# Mutants of a minibinder against an archaeal K Homology domain-containing protein

Target, an archaeal K Homology domain-containing protein: MVQTYSVRIPQERIGVLVGKNGETRGEIEKISHMTLTIDSSTGDVVIDDSKSTDPEMSLKTRDVIRAIGRGFSPQRAFRLFDTGTYLEVIDLKDFTGKNSKRAKTVKARLIGTGGKTRRLIEELSESYVSIYGNTASLIGDYVQNQISRESIMMILRGNQHSTVYKYLERRRKDIRLARLDSV

Starting minibinder: EEPEYDPEAMRAFARELRDRGLDEPSDIRAFAERSGNPEFLAAYRYWTAYGDEDRHDLLWALILDLPE

Backbone model:
């Protein structure tokens, strides 16, 4: 059963969703075979999948738009069209509450000096990570996201960055092993 | 039109955000739009409307005064 989907993203991210001369919206519509109706005043996006022959594509398209709303560039968000690729959104407020000092500390630790921490998590887990507003979001396959999610959780729990990087290096083997054809 | 990156404008923008305790994207937007300062609006657009993960990290690092 095919259903119309809707998603709201932060209004400030609508420009990224539409793209220069509408190019990003157009590419999403071309890949998905769907029509997007965007209300730039509210951030509401309606996905019309009436011409779609792939019911899973509607959910993927919704997640691509959600990912752009959580700070991902469109090029990285488009990975979600790949089979077996998932979006995960971690609400940092679940760990910090409404305490603004704790929220700032958590963001600082996730980003790290020169942005090194976020980028190392991406490189070693082979996932994409975005820190935007009060969320840390992930794009990757099941194993990749499991690794990047645990790395983020370790940072949230207060583990030293060196401990997190050792975990990432150890799990890097698991990513490579999961990719080997067994047949 | 995509604004060009101006390090001095971005640092000035981040300093104002830091001094005011603004770190939520909606609050940052409201400040940039109300400022009447075209350099702040350009810095905001560079960060958000044309921004990617690295640009987001850049602004956060400046607001949080993280070492480079």
């Amino acid at each position: 059963m095919v259903q119309t989907y809707s998603v709201r993203i932060p209004q400030e991210r609508i420009g990224v969703l539409v793209g220069k001369n509408g190019e990003t919206r157009g590419e999403i519509e071309k890949i998905s075979h769907m029509t997007l109706t965007i209300d730039s005043s509210t951030g509401d996006v309606v996905i019309d999948d009436s011409k779609s022959t792939d019911p899973e594509m509607s959910l993927k398209t919704r997640d691509v738009i959600r990912a752009i709303g959580r700070g991902f560039s469109p090029q990285r968000a488009f990975r979600l069209f790949d089979t077996g690729t998932y979006l995960e959104v971690i609400d940092l407020k679940d760990f910090t509450g409404k305490n603004s000092k704790r929220a700032k500390t958590v963001k600082a630790r996730l980003i790290g000096t020169g942005g090194k921490t976020r980028r190392l998590i991406e490189e070693l887990s082979e996932s994409y990570v975005s820190i935007y507003g009060n969320t840390a979001s992930l794009i990757g396959d099941y194993v990749q996201n499991q690794i990047s999610r645990e790395s983020i959780m370790m940072i949230l729990r207060g583990n030293q960055h060196s401990t997190v990087y050792k975990y990432l290096e150890r799990r890097r083997k698991d990513i490579r092993l999961a990719r080997l054809d067994s047949v | 039109e995509e604004p060009e990156y101006d390090p001095e404008a971005m640092r000035a923008f981040a300093r104002e955000l830091r001094d005011r305790g603004l770190d939520e994207p909606s609050d940052i937007r409201a400040f940039a739009e109300r400022s009447g300062n075209p350099e702040f609006l350009a810095a905001y657009r560079y960060w958000t409307a044309y921004g990617d993960e690295d640009r987001h990290d850049l602004l956060w690092a400046l607001i949080l005064d993280l070492p480079e």

Nothing was measured in the laboratory; all structures and outcomes were computed.

## 1. Mutant E24→Y/E53→M/L64→D

E24→Y/E53→M/L64→D was predicted to bind far worse than the starting design, which remained the template. Binder loop residue E24 had hydrogen-bonded to target N134. In helix 4, E53 had salt-bridged target R76, which methionine cannot do, and L64 had rested against target K104, K107 and A108. The mutant could not be placed reliably, leaving the cause unresolved.

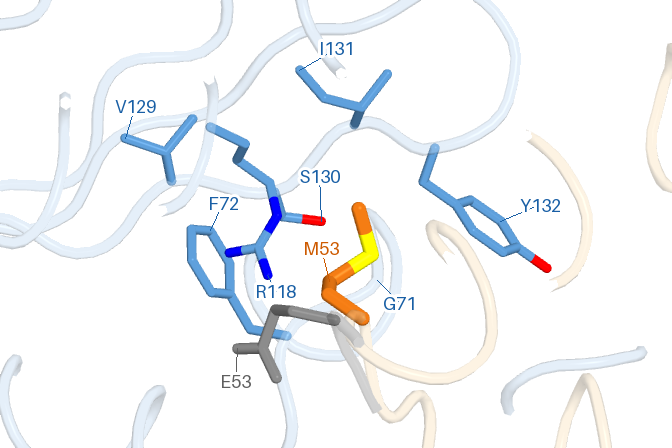
E53→M overlaid on the template's pose near target F72, R118 and S130, with the old side chain gray, the new orange and target residues blue. Each close-up shows one of several predicted models, with close polar atoms joined by dashes; some don't hold up in repeat predictions, and the text doesn't count them.

## 2. Mutant T48→V/D54→E/H56→K

Computed binding for T48→V/D54→E/H56→K was far weaker, and no dependable pose emerged. Binder T48 (through its helix 3 backbone) and H56 had hydrogen-bonded to target R13, while D54 paired with target R118 and R119. Lysine may have been unwelcome beside R13.

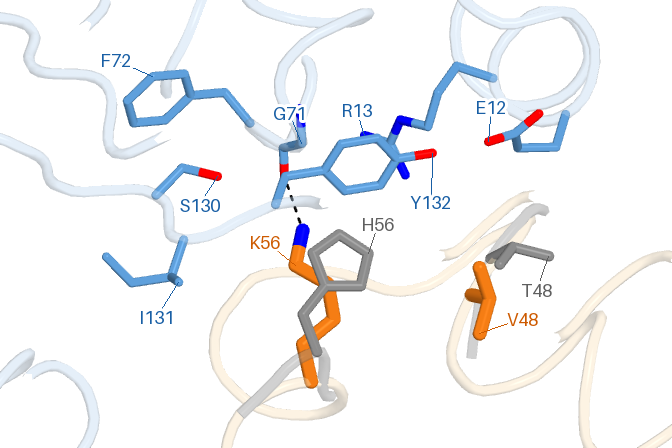
H56→K and T48→V near target R13, G71 and Y132.

## 3. Mutant Y44→L/G51→A/D57→R

Y44→L/G51→A/D57→R was expected to bind less strongly, and its placement was uncertain. Binder Y44 and G51 had only grazed the target, whereas D57 in helix 4 had salt-bridged target R118. Reversing that charge was the likeliest, though unproven, cause.

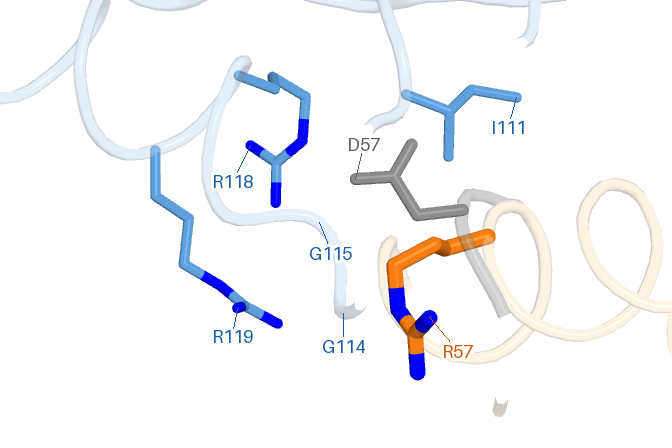
D57→R near target I111, R118 and R119.

## 4. Mutant A49→G/E53→R/E68→D

Modelling indicated that A49→G/E53→R/E68→D greatly weakened the interface, leaving no trustworthy pose. Binder A49 and E68 had been peripheral. Arginine at 53 would face target R76 with a like charge, plausibly turning attraction into repulsion.

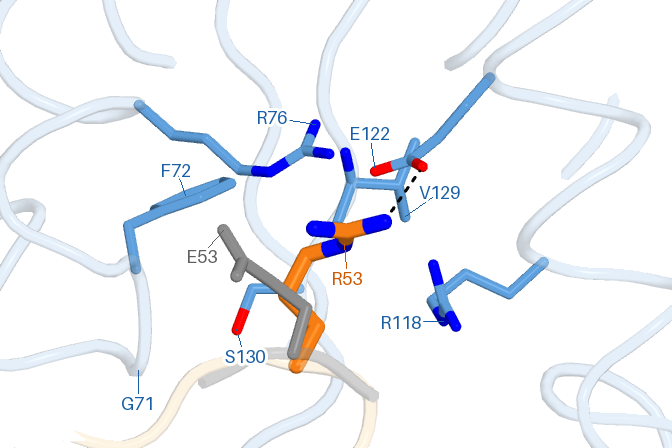
E53→R near target F72, R76 and R118.

## 5. Mutant E53→Y/L64→F/E68→R

E53→Y/L64→F/E68→R was predicted to bind far worse, with no settled position on the target. Tyrosine removed the charge that paired with target R76, and phenylalanine enlarged the side chain facing target A108; either might have contributed.

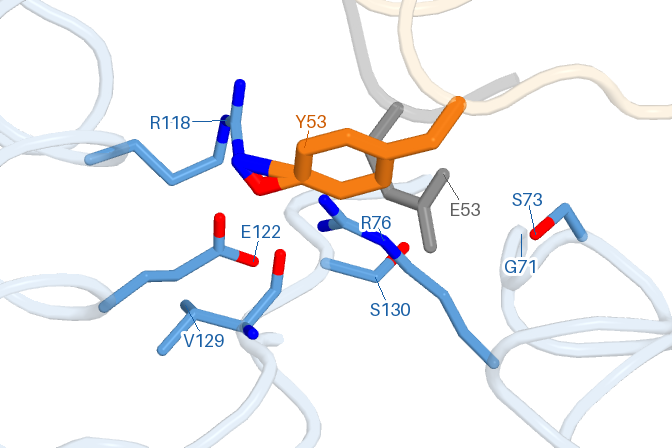
E53→Y near target S73, R76 and R118.

## 6. Mutant A49→Y/H56→D/D57→Y

For A49→Y/H56→D/D57→Y, computed binding was much weaker and the pose unreliable. The binder gave up both the H56 ring, which had lain against target G71 and Y132, and the D57 charge facing target R118. Their effects could not be separated.

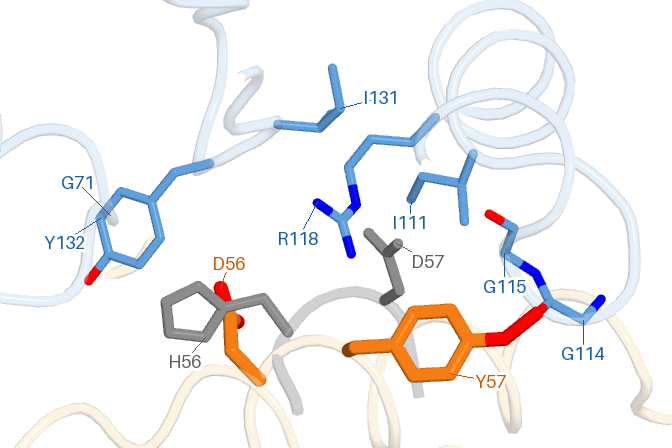
D57→Y and H56→D near target G71, R118 and Y132.

## 7. Mutant D54→E/R55→G/H56→R

D54→E/R55→G/H56→R was expected to bind far less strongly and could not be positioned with confidence. Binder R55 had made no lasting target contact, but glycine could have destabilized helix 4. Arginine may also have fitted poorly where H56 had bonded to target R13 and G71.

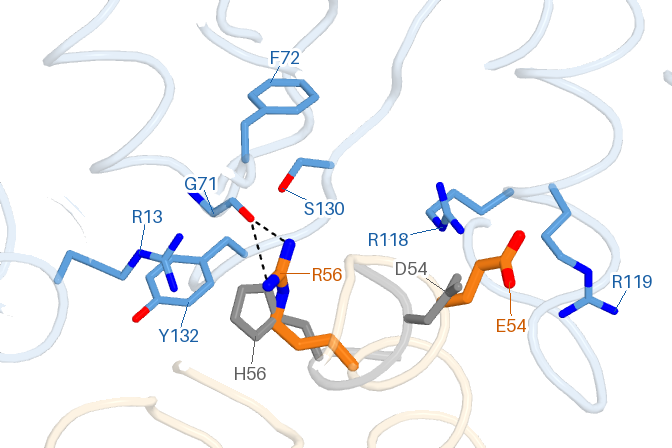
H56→R and D54→E near target R13, G71 and R118.

## 8. Mutant G21→D/R29→H/E53→Y

In the model, G21→D/R29→H/E53→Y weakened the interface. Binder D21 gained a salt bridge to target K104, but H29 in helix 2 lost the hydrogen bond to target Q11. Y53 hydrogen-bonded to target R76 and E122, apparently a poor exchange for the glutamate's salt bridge and bond to the target S73 backbone.

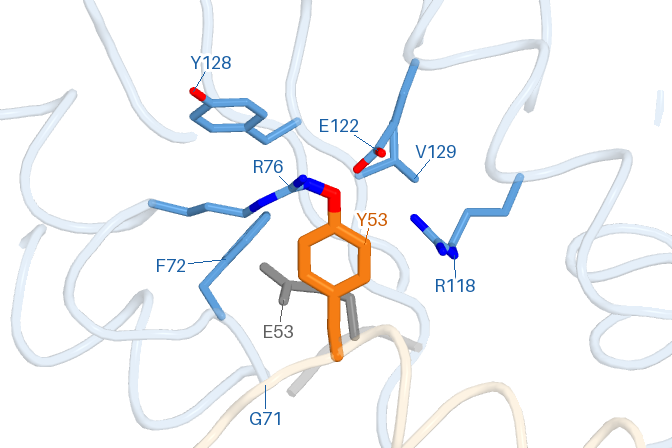
E53→Y near target F72, R76 and E122.

## 9. Mutant H56→N/D57→A/E68→D

H56→N/D57→A/E68→D was predicted to bind worse. Binder N56 kept the hydrogen bond to the target G71 backbone but lost that to R13, and A57 scarcely reached target I111 and R118. Binder D54 also released target R119, so poorer charge pairing may have been responsible.

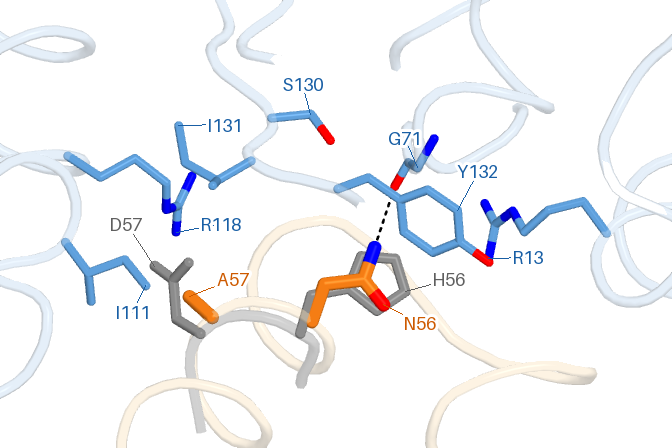
H56→N and D57→A near target G71, I111 and R118.

## 10. Mutant D23→Q/P25→W/H56→L

Computed binding for D23→Q/P25→W/H56→L was far weaker, without a credible pose. Binder P25 in helix 2 had nestled against target E12, Y132 and G133, where tryptophan may have been too bulky. Leucine could not supply the side-chain hydrogen bonding of H56.

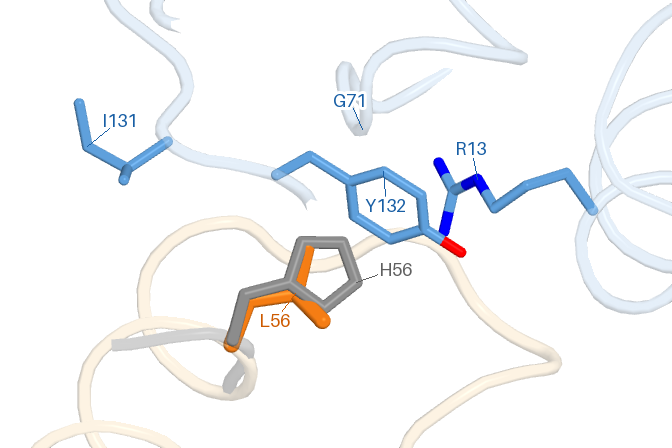
H56→L near target R13, G71 and Y132.

## 11. Mutant T48→N/A49→Q/A61→I

T48→N/A49→Q/A61→I was expected to bind more strongly and became the template. In helix 3, the N48 amide added hydrogen bonds to target R13 and Y132, while Q49 stayed marginal. In helix 4, I61 reached target I111 and G114, where alanine had made no stable contact, and binder P67 gained a backbone bond to G114. Together these apparently outweighed the hydrogen bonds lost from binder R29 to target Q11 and from binder H56 to target R13.

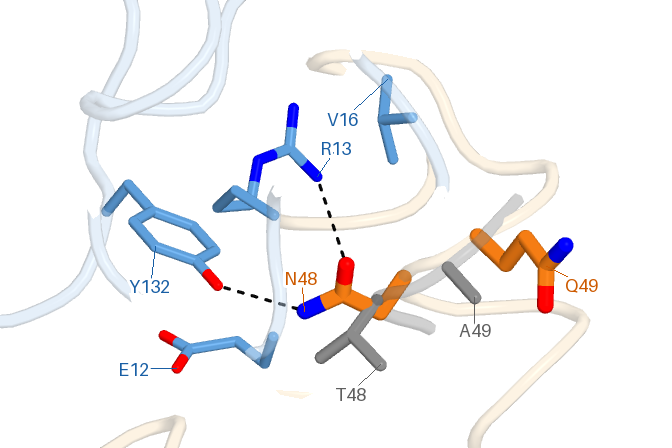
T48→N and A49→Q near target E12, R13 and Y132.

## 12. Mutant D23→S/E24→L/L66→M

Modelling suggested that D23→S/E24→L/L66→M severely weakened the interface relative to the new template, and the pose was indeterminate. Serine could not keep the salt bridge from binder D23 to target K104, nor leucine the side-chain bond to target N134. Binder L66 had contacted target A108, but no single cause was evident.

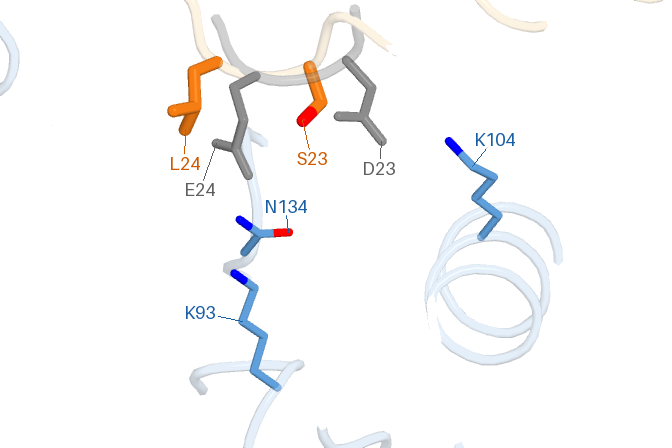
D23→S and E24→L overlaid on the template's pose near target K104 and N134.

## 13. Mutant D52→N/I61→F/L64→S

D52→N/I61→F/L64→S was predicted to bind worse. Binder F61 met target T113 and G114 but left I111, and the small S64 gave up most of leucine's packing. Binder W60 also lost its bond to the target I131 backbone, suggesting that this end of helix 4 sat less snugly.

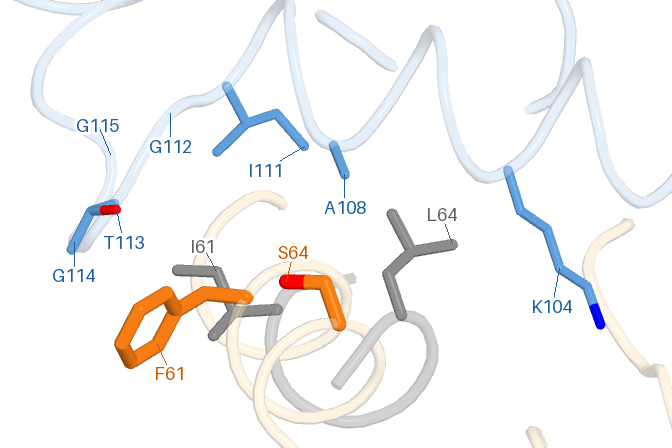
I61→F and L64→S near target A108, I111 and G114.

## 14. Mutant E24→M/L58→A/W60→Y

Computed binding for E24→M/L58→A/W60→Y was tighter, and this mutant became the template. Binder M24 traded a hydrogen bond for packing against target G133 and N134. Y60 still lay against target K107 and I111, but bonded to the backbone of G133 instead of I131, a reach that plausibly suited its hydroxyl. Binder G21 and D23 gained bonds to target K104 and K107, respectively. Position 58 stayed outside the interface, and no mutation could be credited alone.

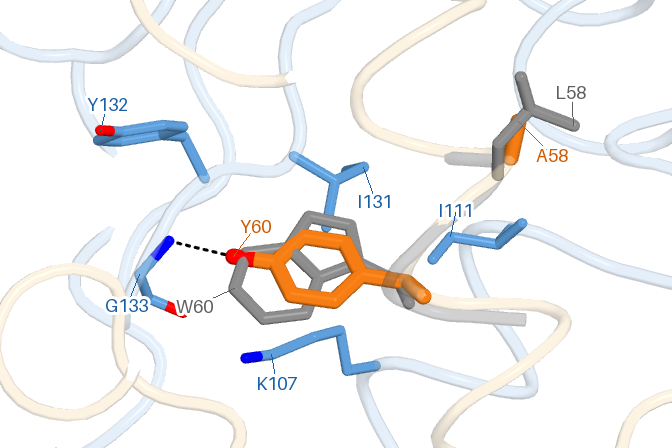
W60→Y and L58→A with target K107, I111 and G133.

## 15. Mutant D23→S/E53→D/E68→R

D23→S/E53→D/E68→R was expected to bind far less strongly than that template. Binder S23 lost the salt bridge to target K107, and R68 made no persistent contact. D53 kept its charge yet lost target F72, S73, R76 and S130, suggesting that glutamate's length mattered too. Binder D52 took up contacts with F72 and R76, apparently without compensating.

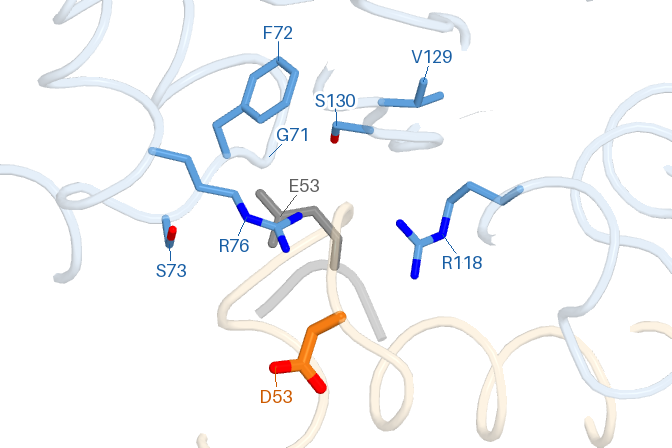
E53→D near target F72, R76 and R118.

## 16. Mutant D54→E/L64→Y/L66→E

In the model, D54→E/L64→Y/L66→E weakened the interface. Binder Y64 kept leucine's contacts and added target K107, but E54 lost the salt bridge to target R118. E66 abandoned target A108 and I111, a nonpolar patch presumably ill suited to a carboxylate, and binder P67 lost its bond to target G114.

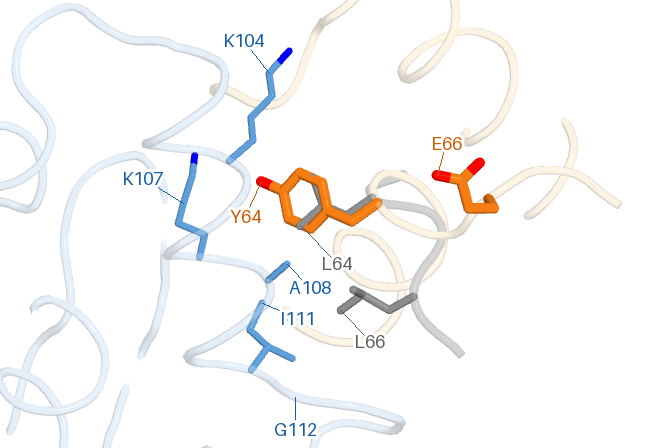
L64→Y and L66→E near target K104, A108 and I111.

## Final design and the target's preferences

The best design was mutant 14, carrying E24→M/T48→N/A49→Q/L58→A/W60→Y/A61→I, with a confidently modelled interface and far better predicted binding than the start.

Final sequence: EEPEYDPEAMRAFARELRDRGLDMPSDIRAFAERSGNPEFLAAYRYWNQYGDEDRHDALYILILDLPE

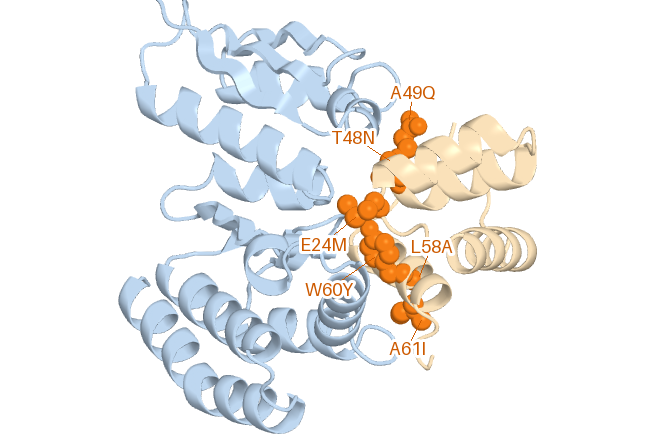
The final complex, with the target pale blue, the binder pale orange and side chains differing from the start as orange spheres.

Because mutations always came in groups, preferences at single positions remained inferences. The predictions favored acidic binder residues opposite the target's basic ones: glutamate at 53 for R76, aspartates at 54 and 57 for R118, and aspartate at 23 near K104 and K107. Around target R13, G71 and Y132, they favored the hydrogen-bonding N48 and H56, with the compact P25 and nonpolar M24 beside target G133. Along target A108, I111 and G114, they favored aliphatic I61, L64 and L66, next to a tyrosine at 60 that both packed and hydrogen-bonded.

The predictions argued against removing or reversing those negative charges, changing side-chain length at 53 or 54, replacing H56, and putting small polar or acidic residues at 64 or 66.